Fitting a minibinder to a Tsarbombavirus helix-turn-helix protein

How does a small protein grip a surface that mixes acids, bases and exposed nonpolar groups? Each charge it covers needs compensation for lost water, and each nonpolar patch needs a matching shape. That is the problem posed by this target, an HTH cro/C1-type domain-containing protein from an unclassified Tsarbombavirus.

Target sequence: MTNKKTTKSTATPKRMKKYRMDKGFTIYTLAERLGVDESSVCNWENGQKYPRRGNLMALEDTLGVSYRELFEDLTPEEMREIDNRRYKREQA

Starting binder, 90 residues: NAREVKRAPLRRGRRIARRILKEFGLKGSRRAKRIAFRIARRLVKKFMAKNKAPPEDASYAELSAYFKKLRKAMRKLRRRLRRVARKLAQ

In silico complex, binder last:
Amino acid sequence: MTNKKTTKSTATPKRMKKYRMDKGFTIYTLAERLGVDESSVCNWENGQKYPRRGNLMALEDTLGVSYRELFEDLTPEEMREIDNRRYKREQA
Amino acid sequence: NAREVKRAPLRRGRRIARRILKEFGLKGSRRAKRIAFRIARRLVKKFMAKNKAPPEDASYAELSAYFKKLRKAMRKLRRRLRRVARKLAQ
Repeated sequence: MTNKKTTKSTATPKRMKKYRMDKGFTIYTLAERLGVDESSVCNWENGQKYPRRGNLMALEDTLGVSYRELFEDLTPEEMREIDNRRYKREQA
Repeated sequence: NAREVKRAPLRRGRRIARRILKEFGLKGSRRAKRIAFRIARRLVKKFMAKNKAPPEDASYAELSAYFKKLRKAMRKLRRRLRRVARKLAQ
């Protein structure tokens, strides 16, 4: 649906991705925790869909941040920080 | 974590089997549980053999495509388990 590349070269994930990784969740484990399909988590993180109120509240509770923080676009600096966290974790 | 991610479809199949058994009043049947979990395990393993889970850092398009295939496979599993559970509940 959003993989046209003619609209955006590479869609920036929502900041939800950062907060999910901060809590140590994969897409699978977060989806399991929330009782939703993994595609729902993907769609929320890539901006394709917004969670309905019940899922939104569960998401906020689980990640410890408000919806206003979750659905801003990641900045290039935040993207690099996420990549660096992964790199450092693999070295340790 | 990588191994935990790869085993997620198996957990999904077991959960589906458990829900179907509950739906048909078969939670207390050891025979029904054995049959349902065996079917779920076999079908999920077949799916996993044909469909490698992408890494966590794969594109959302790639992840979404994989999850759509997984959802389709789980729908087929659910249909098969309902058919079997109906016969076992007779």

Nothing here is measured, since every structure and outcome comes from a computer prediction.

At the start, the binder's first helix lies against the target's Tyr28 and reaches its Glu32 and Glu38. An acidic binder loop meets target Arg20 and Arg86, while the binder's third helix covers the region around target Cys42. Each trial mutates the best design so far, called the template, and is judged against it.

Does changing Ala53 to Val and Leu63 to Phe strengthen the binder's hold on the target? No, predicted binding gets weaker. In the template, loop residue Ala53 only grazes target Tyr28, and Leu63 in the third helix brushes target Ile27 and Cys42. Both replacements add bulk, but the variant cannot be placed reliably, so crowding is only a guess.

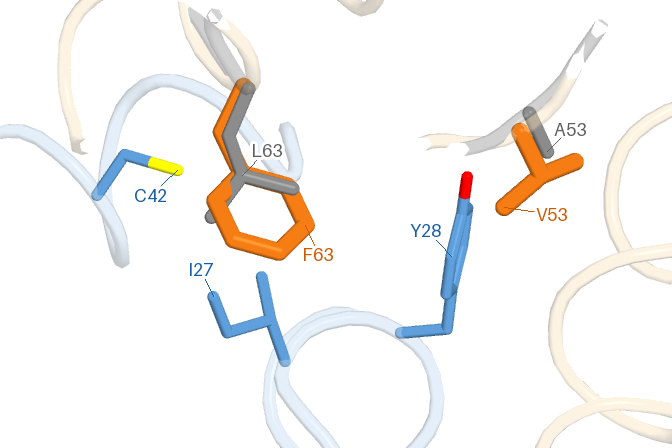
Leu63 to Phe and Ala53 to Val, overlaid on the template's pose, with old side chains gray, new ones orange, and target Ile27, Tyr28 and Cys42 blue. Throughout, dashed lines are the polar contacts of just the one model drawn; the description keeps to bonds found in a majority of the models.

Good or bad for binding: Leu63 to Gln with Met74 to Trp? Very good, by prediction, and this variant becomes the template. Met74 in the third helix has no steady partner, whereas tryptophan, with its ring NH, hydrogen-bonds to target Glu38. Gln63, like the leucine, makes only glancing contact. The first helix gains contacts with target Tyr28, Thr29 and Asp37, while binder Glu56 leaves target Thr26 and binder Tyr60 leaves target Glu45. The new hydrogen bond may help, but neither mutation is tested alone.

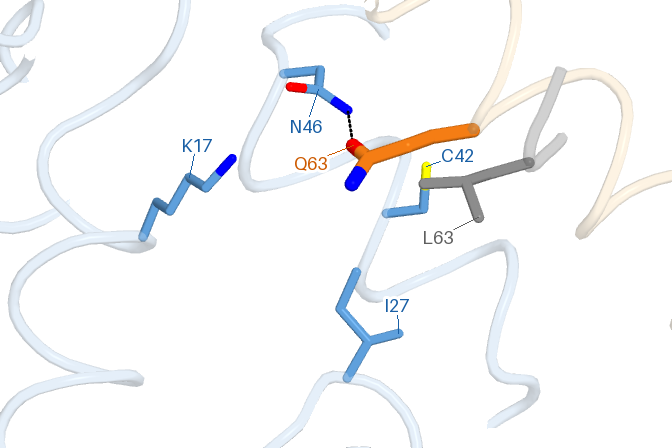
Leu63 to Gln beside target Lys17, Ile27, Cys42 and Asn46.

How does a variant with Tyr60 to Phe and Arg71 to His fare against the template? It is predicted to fare about equally, so the template stays. In the third helix, Tyr60 rests against target Ala11, Asn46 and Gln48, and phenylalanine, lacking the hydroxyl, keeps only Asn46. His71 preserves arginine's contact with target Asp37 and adds a hydrogen bond. The changes may both be minor, or they may cancel.

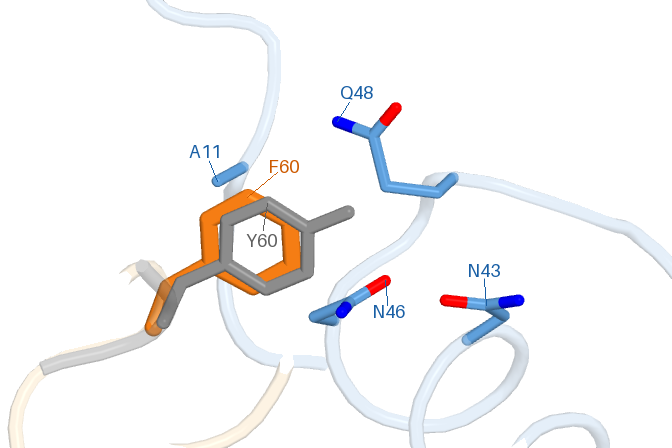
Tyr60 to Phe with target Ala11, Asn43, Asn46 and Gln48.

Is Glu56 to Tyr with Asp57 to Glu expected to enhance or reduce affinity? It is expected to reduce it greatly. In the loop, Glu56 forms a salt bridge with target Arg20. Neutral tyrosine instead offers Arg20 a backbone hydrogen bond and leans on target Thr26. The longer acid at position 57 moves its salt bridge from target Arg86 to Arg89, and binder Arg12 and Leu70 lose close contacts. The original charge pairs may help position the whole binder.

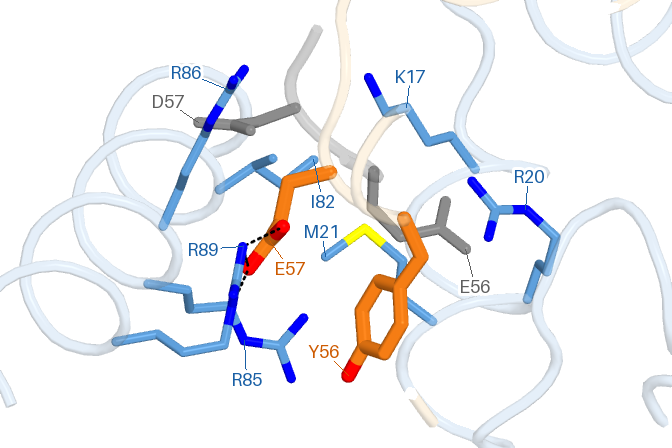
Glu56 to Tyr and Asp57 to Glu near target Lys17, Arg20, Arg86 and Arg89, with the old binder overlaid on the new pose.

If we swap in Pro9 to Tyr and Tyr66 to Met, does the binder hold on any differently? Yes, it loses much of its predicted hold. Pro9 in the first helix sits against target Tyr28, which Tyr66 in the third helix touches lightly. Reshaping both neighbors of that ring may spoil the fit, though no dependable arrangement emerges to show it.

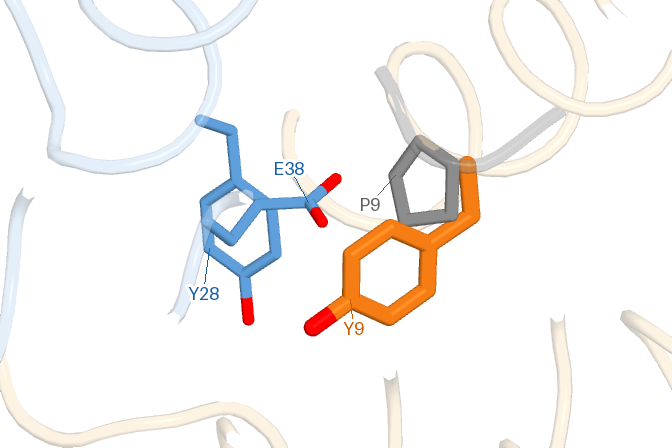
Pro9 to Tyr, overlaid on the template's pose, near target Tyr28 and Glu38.

Does changing Arg12 to Gln and Arg71 to Gln strengthen the hold? No, modelled binding gets far weaker. Arg12 in the first helix forms salt bridges with target Asp37 and Glu38, and uncharged glutamine scarcely reaches them. Gln71 leaves target Asp37 to hydrogen-bond with target Ser39, and the loop loses its salt bridge to target Arg86. Removing positive charge opposite adjacent acids is a likely cause.

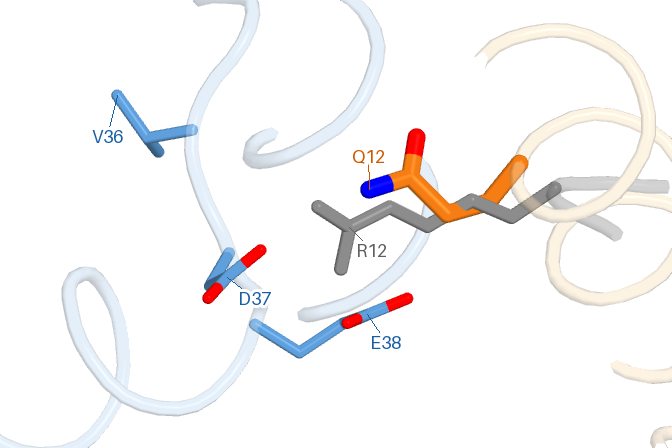
Arg12 to Gln facing target Val36, Asp37 and Glu38.

Good or bad for binding: Arg15 to Lys with Glu56 to Trp? Bad, in the prediction. Arg15 in the first helix forms a salt bridge with target Glu32, which the shorter lysine only skims despite keeping the charge. Trp56 gives up target Lys17 and Arg20 to lie against target Asp83 and Tyr87. Other contacts loosen too, and either broken charge pair could contribute.

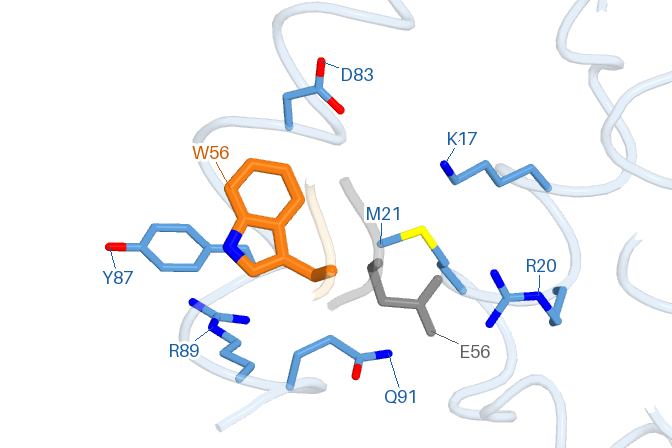
Glu56 to Trp among target Lys17, Arg20, Asp83 and Tyr87.

Should Glu4 to Asp with Ala53 to Gly enhance or reduce affinity? A large reduction is expected. In the template, Glu4 in the first helix contacts target Thr29, and Ala53 sits at the edge of target Tyr28. Aspartate shortens the reach and glycine can loosen a loop, but the variant's placement is too uncertain to support either explanation.

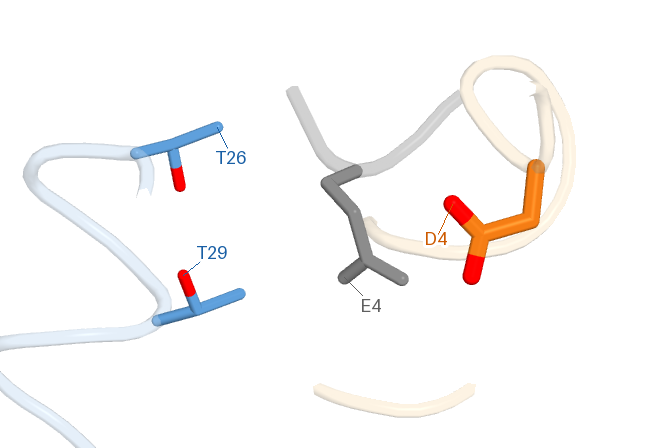
Glu4 to Asp, overlaid on the template's pose, near target Thr26 and Thr29.

With Val5 to Tyr and Arg11 to His swapped in, does the binder hold on differently? Yes, its computed hold is much weaker. In the first helix, Tyr5 covers target Thr26 and Tyr28, improving on valine's faint contact. However, His11, shorter and mostly neutral, loses arginine's salt bridge to target Glu32, and binder Glu4 leaves target Thr29. The added aromatic contact apparently cannot offset these losses.

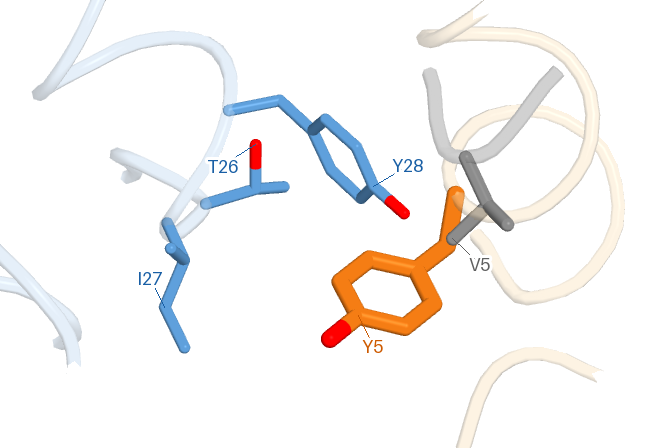
Val5 to Tyr beside target Thr26, Ile27 and Tyr28.

Does changing Glu56 to Thr and Asp57 to Glu strengthen binding? No, it is predicted to get far weaker. The template's loop acids pair with target Arg20 and Arg86, and these mutations remove one charge and move the other outward. No trustworthy complex results. Both trials containing Glu57 also replace Glu56, so the longer acid's own effect is unknown.

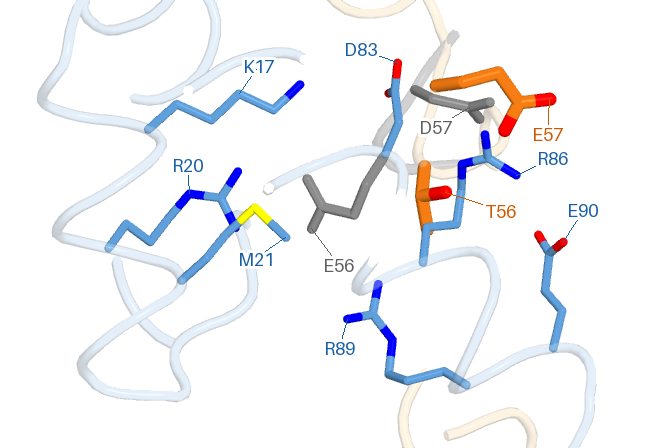
Glu56 to Thr and Asp57 to Glu, overlaid on the template's pose, near target Lys17, Arg20, Asp83 and Arg86.

Good or bad for binding: Phe67 to Gln with Trp74 to Tyr? Very bad, as modelled. From the third helix, Phe67 nestles among target Ile27, Tyr28, Glu38, Ser39 and Cys42, a patch that polar glutamine probably covers poorly. Tyrosine may also miss the hydrogen bond Trp74 makes to target Glu38. Both ideas are inferences, since the variant finds no clear position.

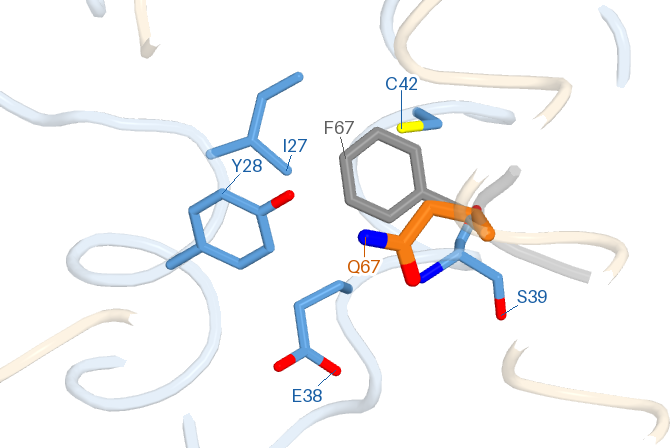
Phe67 to Gln among target Ile27, Tyr28, Glu38, Ser39 and Cys42.

Is Glu56 to Gln with Leu70 to Phe likely to raise or lower affinity? It is expected to lower it sharply. Glutamine keeps the shape of Glu56 but lacks the charge that pairs with target Arg20. Leu70 in the third helix rests on target Glu38, where a ring might crowd. The new contacts are unresolved, but every replacement of Glu56 so far accompanies a loss, suggesting its charge matters.

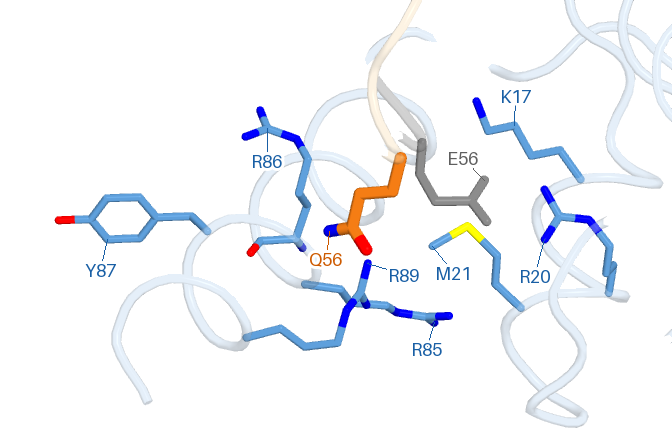
Glu56 to Gln, overlaid on the template's pose, near target Lys17, Arg20 and Met21.

If we swap in Pro9 to Leu and Tyr60 to Thr, does the hold change? Yes, the binder is predicted to hold on better, and this variant becomes the template. Leu9 keeps proline's contact with target Tyr28 and generally suits a helix better. Small Thr60 keeps target Asn46 while dropping Ala11 and Gln48. Binder Glu56 gains a salt bridge to target Lys17 and contact with Met21, and binder Arg11 settles against target Glu32, although binder Glu4 leaves target Thr29. The benefit may lie in this resettling, which either mutation could cause.

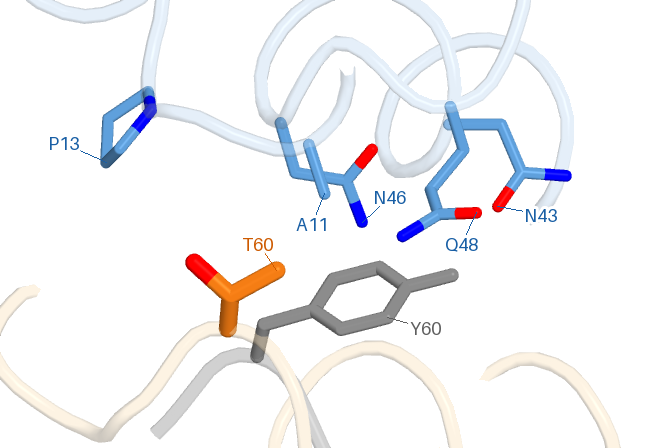
Tyr60 to Thr with target Ala11, Pro13, Asn43, Asn46 and Gln48.

How does Leu9 to Ile with Ser64 to Tyr compare with the template? It fares far worse in the prediction. Leu9 lies against target Tyr28, and Ser64 in the third helix hydrogen-bonds to target Asn46. Isoleucine branches close to the backbone, and tyrosine holds its hydroxyl much farther out than serine. Either could disturb the fit, but there is no credible bound structure to inspect.

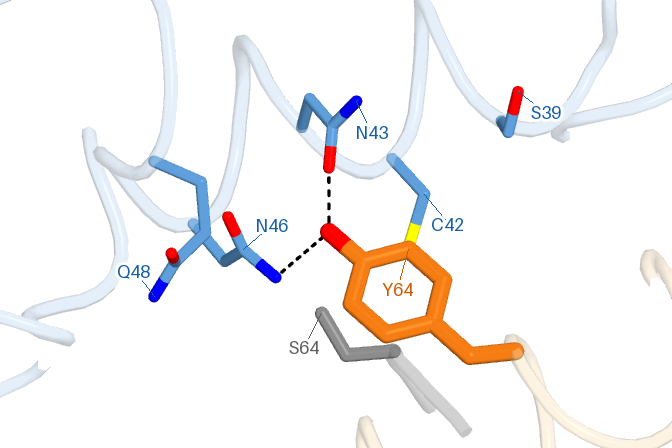
Ser64 to Tyr near target Ser39, Cys42, Asn43, Asn46 and Gln48.

Is Leu70 to Lys with Arg71 to Tyr expected to enhance or reduce affinity? It is expected to reduce it greatly. Leu70 and Arg71 contact target Glu38 and Asp37 respectively. Lysine might seem suited to those acids, but the pair also trades away a branched nonpolar side chain and an arginine. With the variant's position uncertain, the contacts do not explain the result.

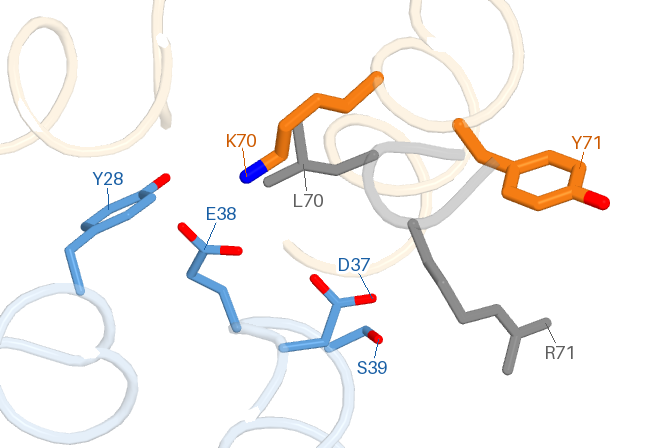
Leu70 to Lys and Arg71 to Tyr facing target Tyr28, Asp37, Glu38 and Ser39.

Does swapping in Ala53 to Lys and Ser64 to Leu alter the hold? Yes, much of the modelled hold is lost. Lys53, like alanine, hardly meets target Tyr28. Leu64 contacts target Cys42, Asn43 and Gln48 but cannot make serine's hydrogen bond to target Asn46. Binder Thr60 now bonds to that asparagine, while binder Ala8 leaves target Tyr28. As with tyrosine, position 64 may lack room for bulk.

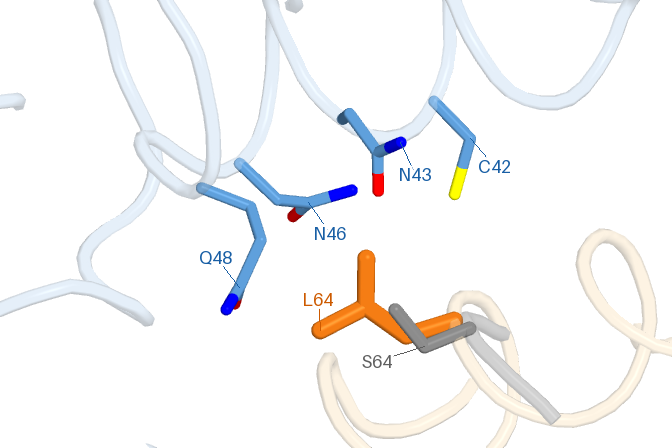
Ser64 to Leu beside target Cys42, Asn43, Asn46 and Gln48.

Does changing Val5 to Trp and Trp74 to Arg strengthen the hold? No, predicted binding gets far weaker. Trp5 still meets target Tyr28, and Arg74 turns the hydrogen bond with target Glu38 into a salt bridge. Yet the binder shifts. Its loop gains contacts, while its Leu9, Arg11 and Arg12 lose their close fit against target Tyr28, Glu32 and Asp37. A new charge pair seems insufficient when the first helix is displaced.

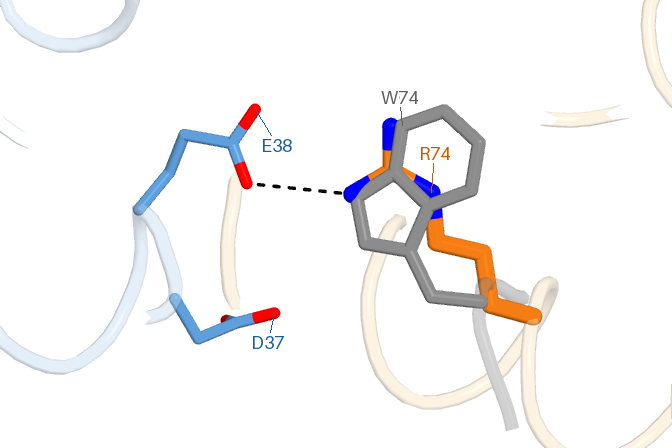
Trp74 to Arg near target Asp37 and Glu38.

The best design carries Pro9 to Leu, Tyr60 to Thr, Leu63 to Gln and Met74 to Trp. It is predicted to bind far better than the start, with a confidently modelled interface.

Final sequence: NAREVKRALLRRGRRIARRILKEFGLKGSRRAKRIAFRIARRLVKKFMAKNKAPPEDASTAEQSAYFKKLRKAWRKLRRRLRRVARKLAQ

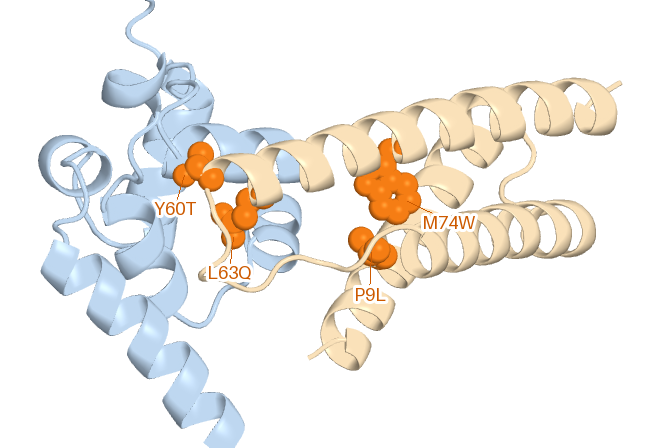
The whole final complex, with the target pale blue, the binder pale orange and side chains that differ from the start as orange spheres.

What does this target want from a binder? Because the mutations come in pairs, preferences at single positions remain inferences. The predictions favor a largely nonpolar center, with binder Phe67 over target Ile27 and Cys42, and binder Val5, Ala8, Leu9 and Tyr66 around target Tyr28. They favor long positive side chains along the first helix, where Arg11 and Arg15 meet target Glu32 and Arg12 meets target Asp37 and Glu38. Binder Leu70, Arg71 and the hydrogen-bonding Trp74 complete the cover of those adjacent acids.

In the loop, the predictions favor negative charge, with Glu56 facing target Lys17 and Arg20 and Asp57 facing target Arg86. Near target Asn46 they favor the binder's small polar Thr60 and Ser64. They disfavor variants that neutralize Glu56, shorten the first helix's interface arginines, make position 67 polar or add bulk at positions 5 and 64, even where the replacement makes new contacts of its own.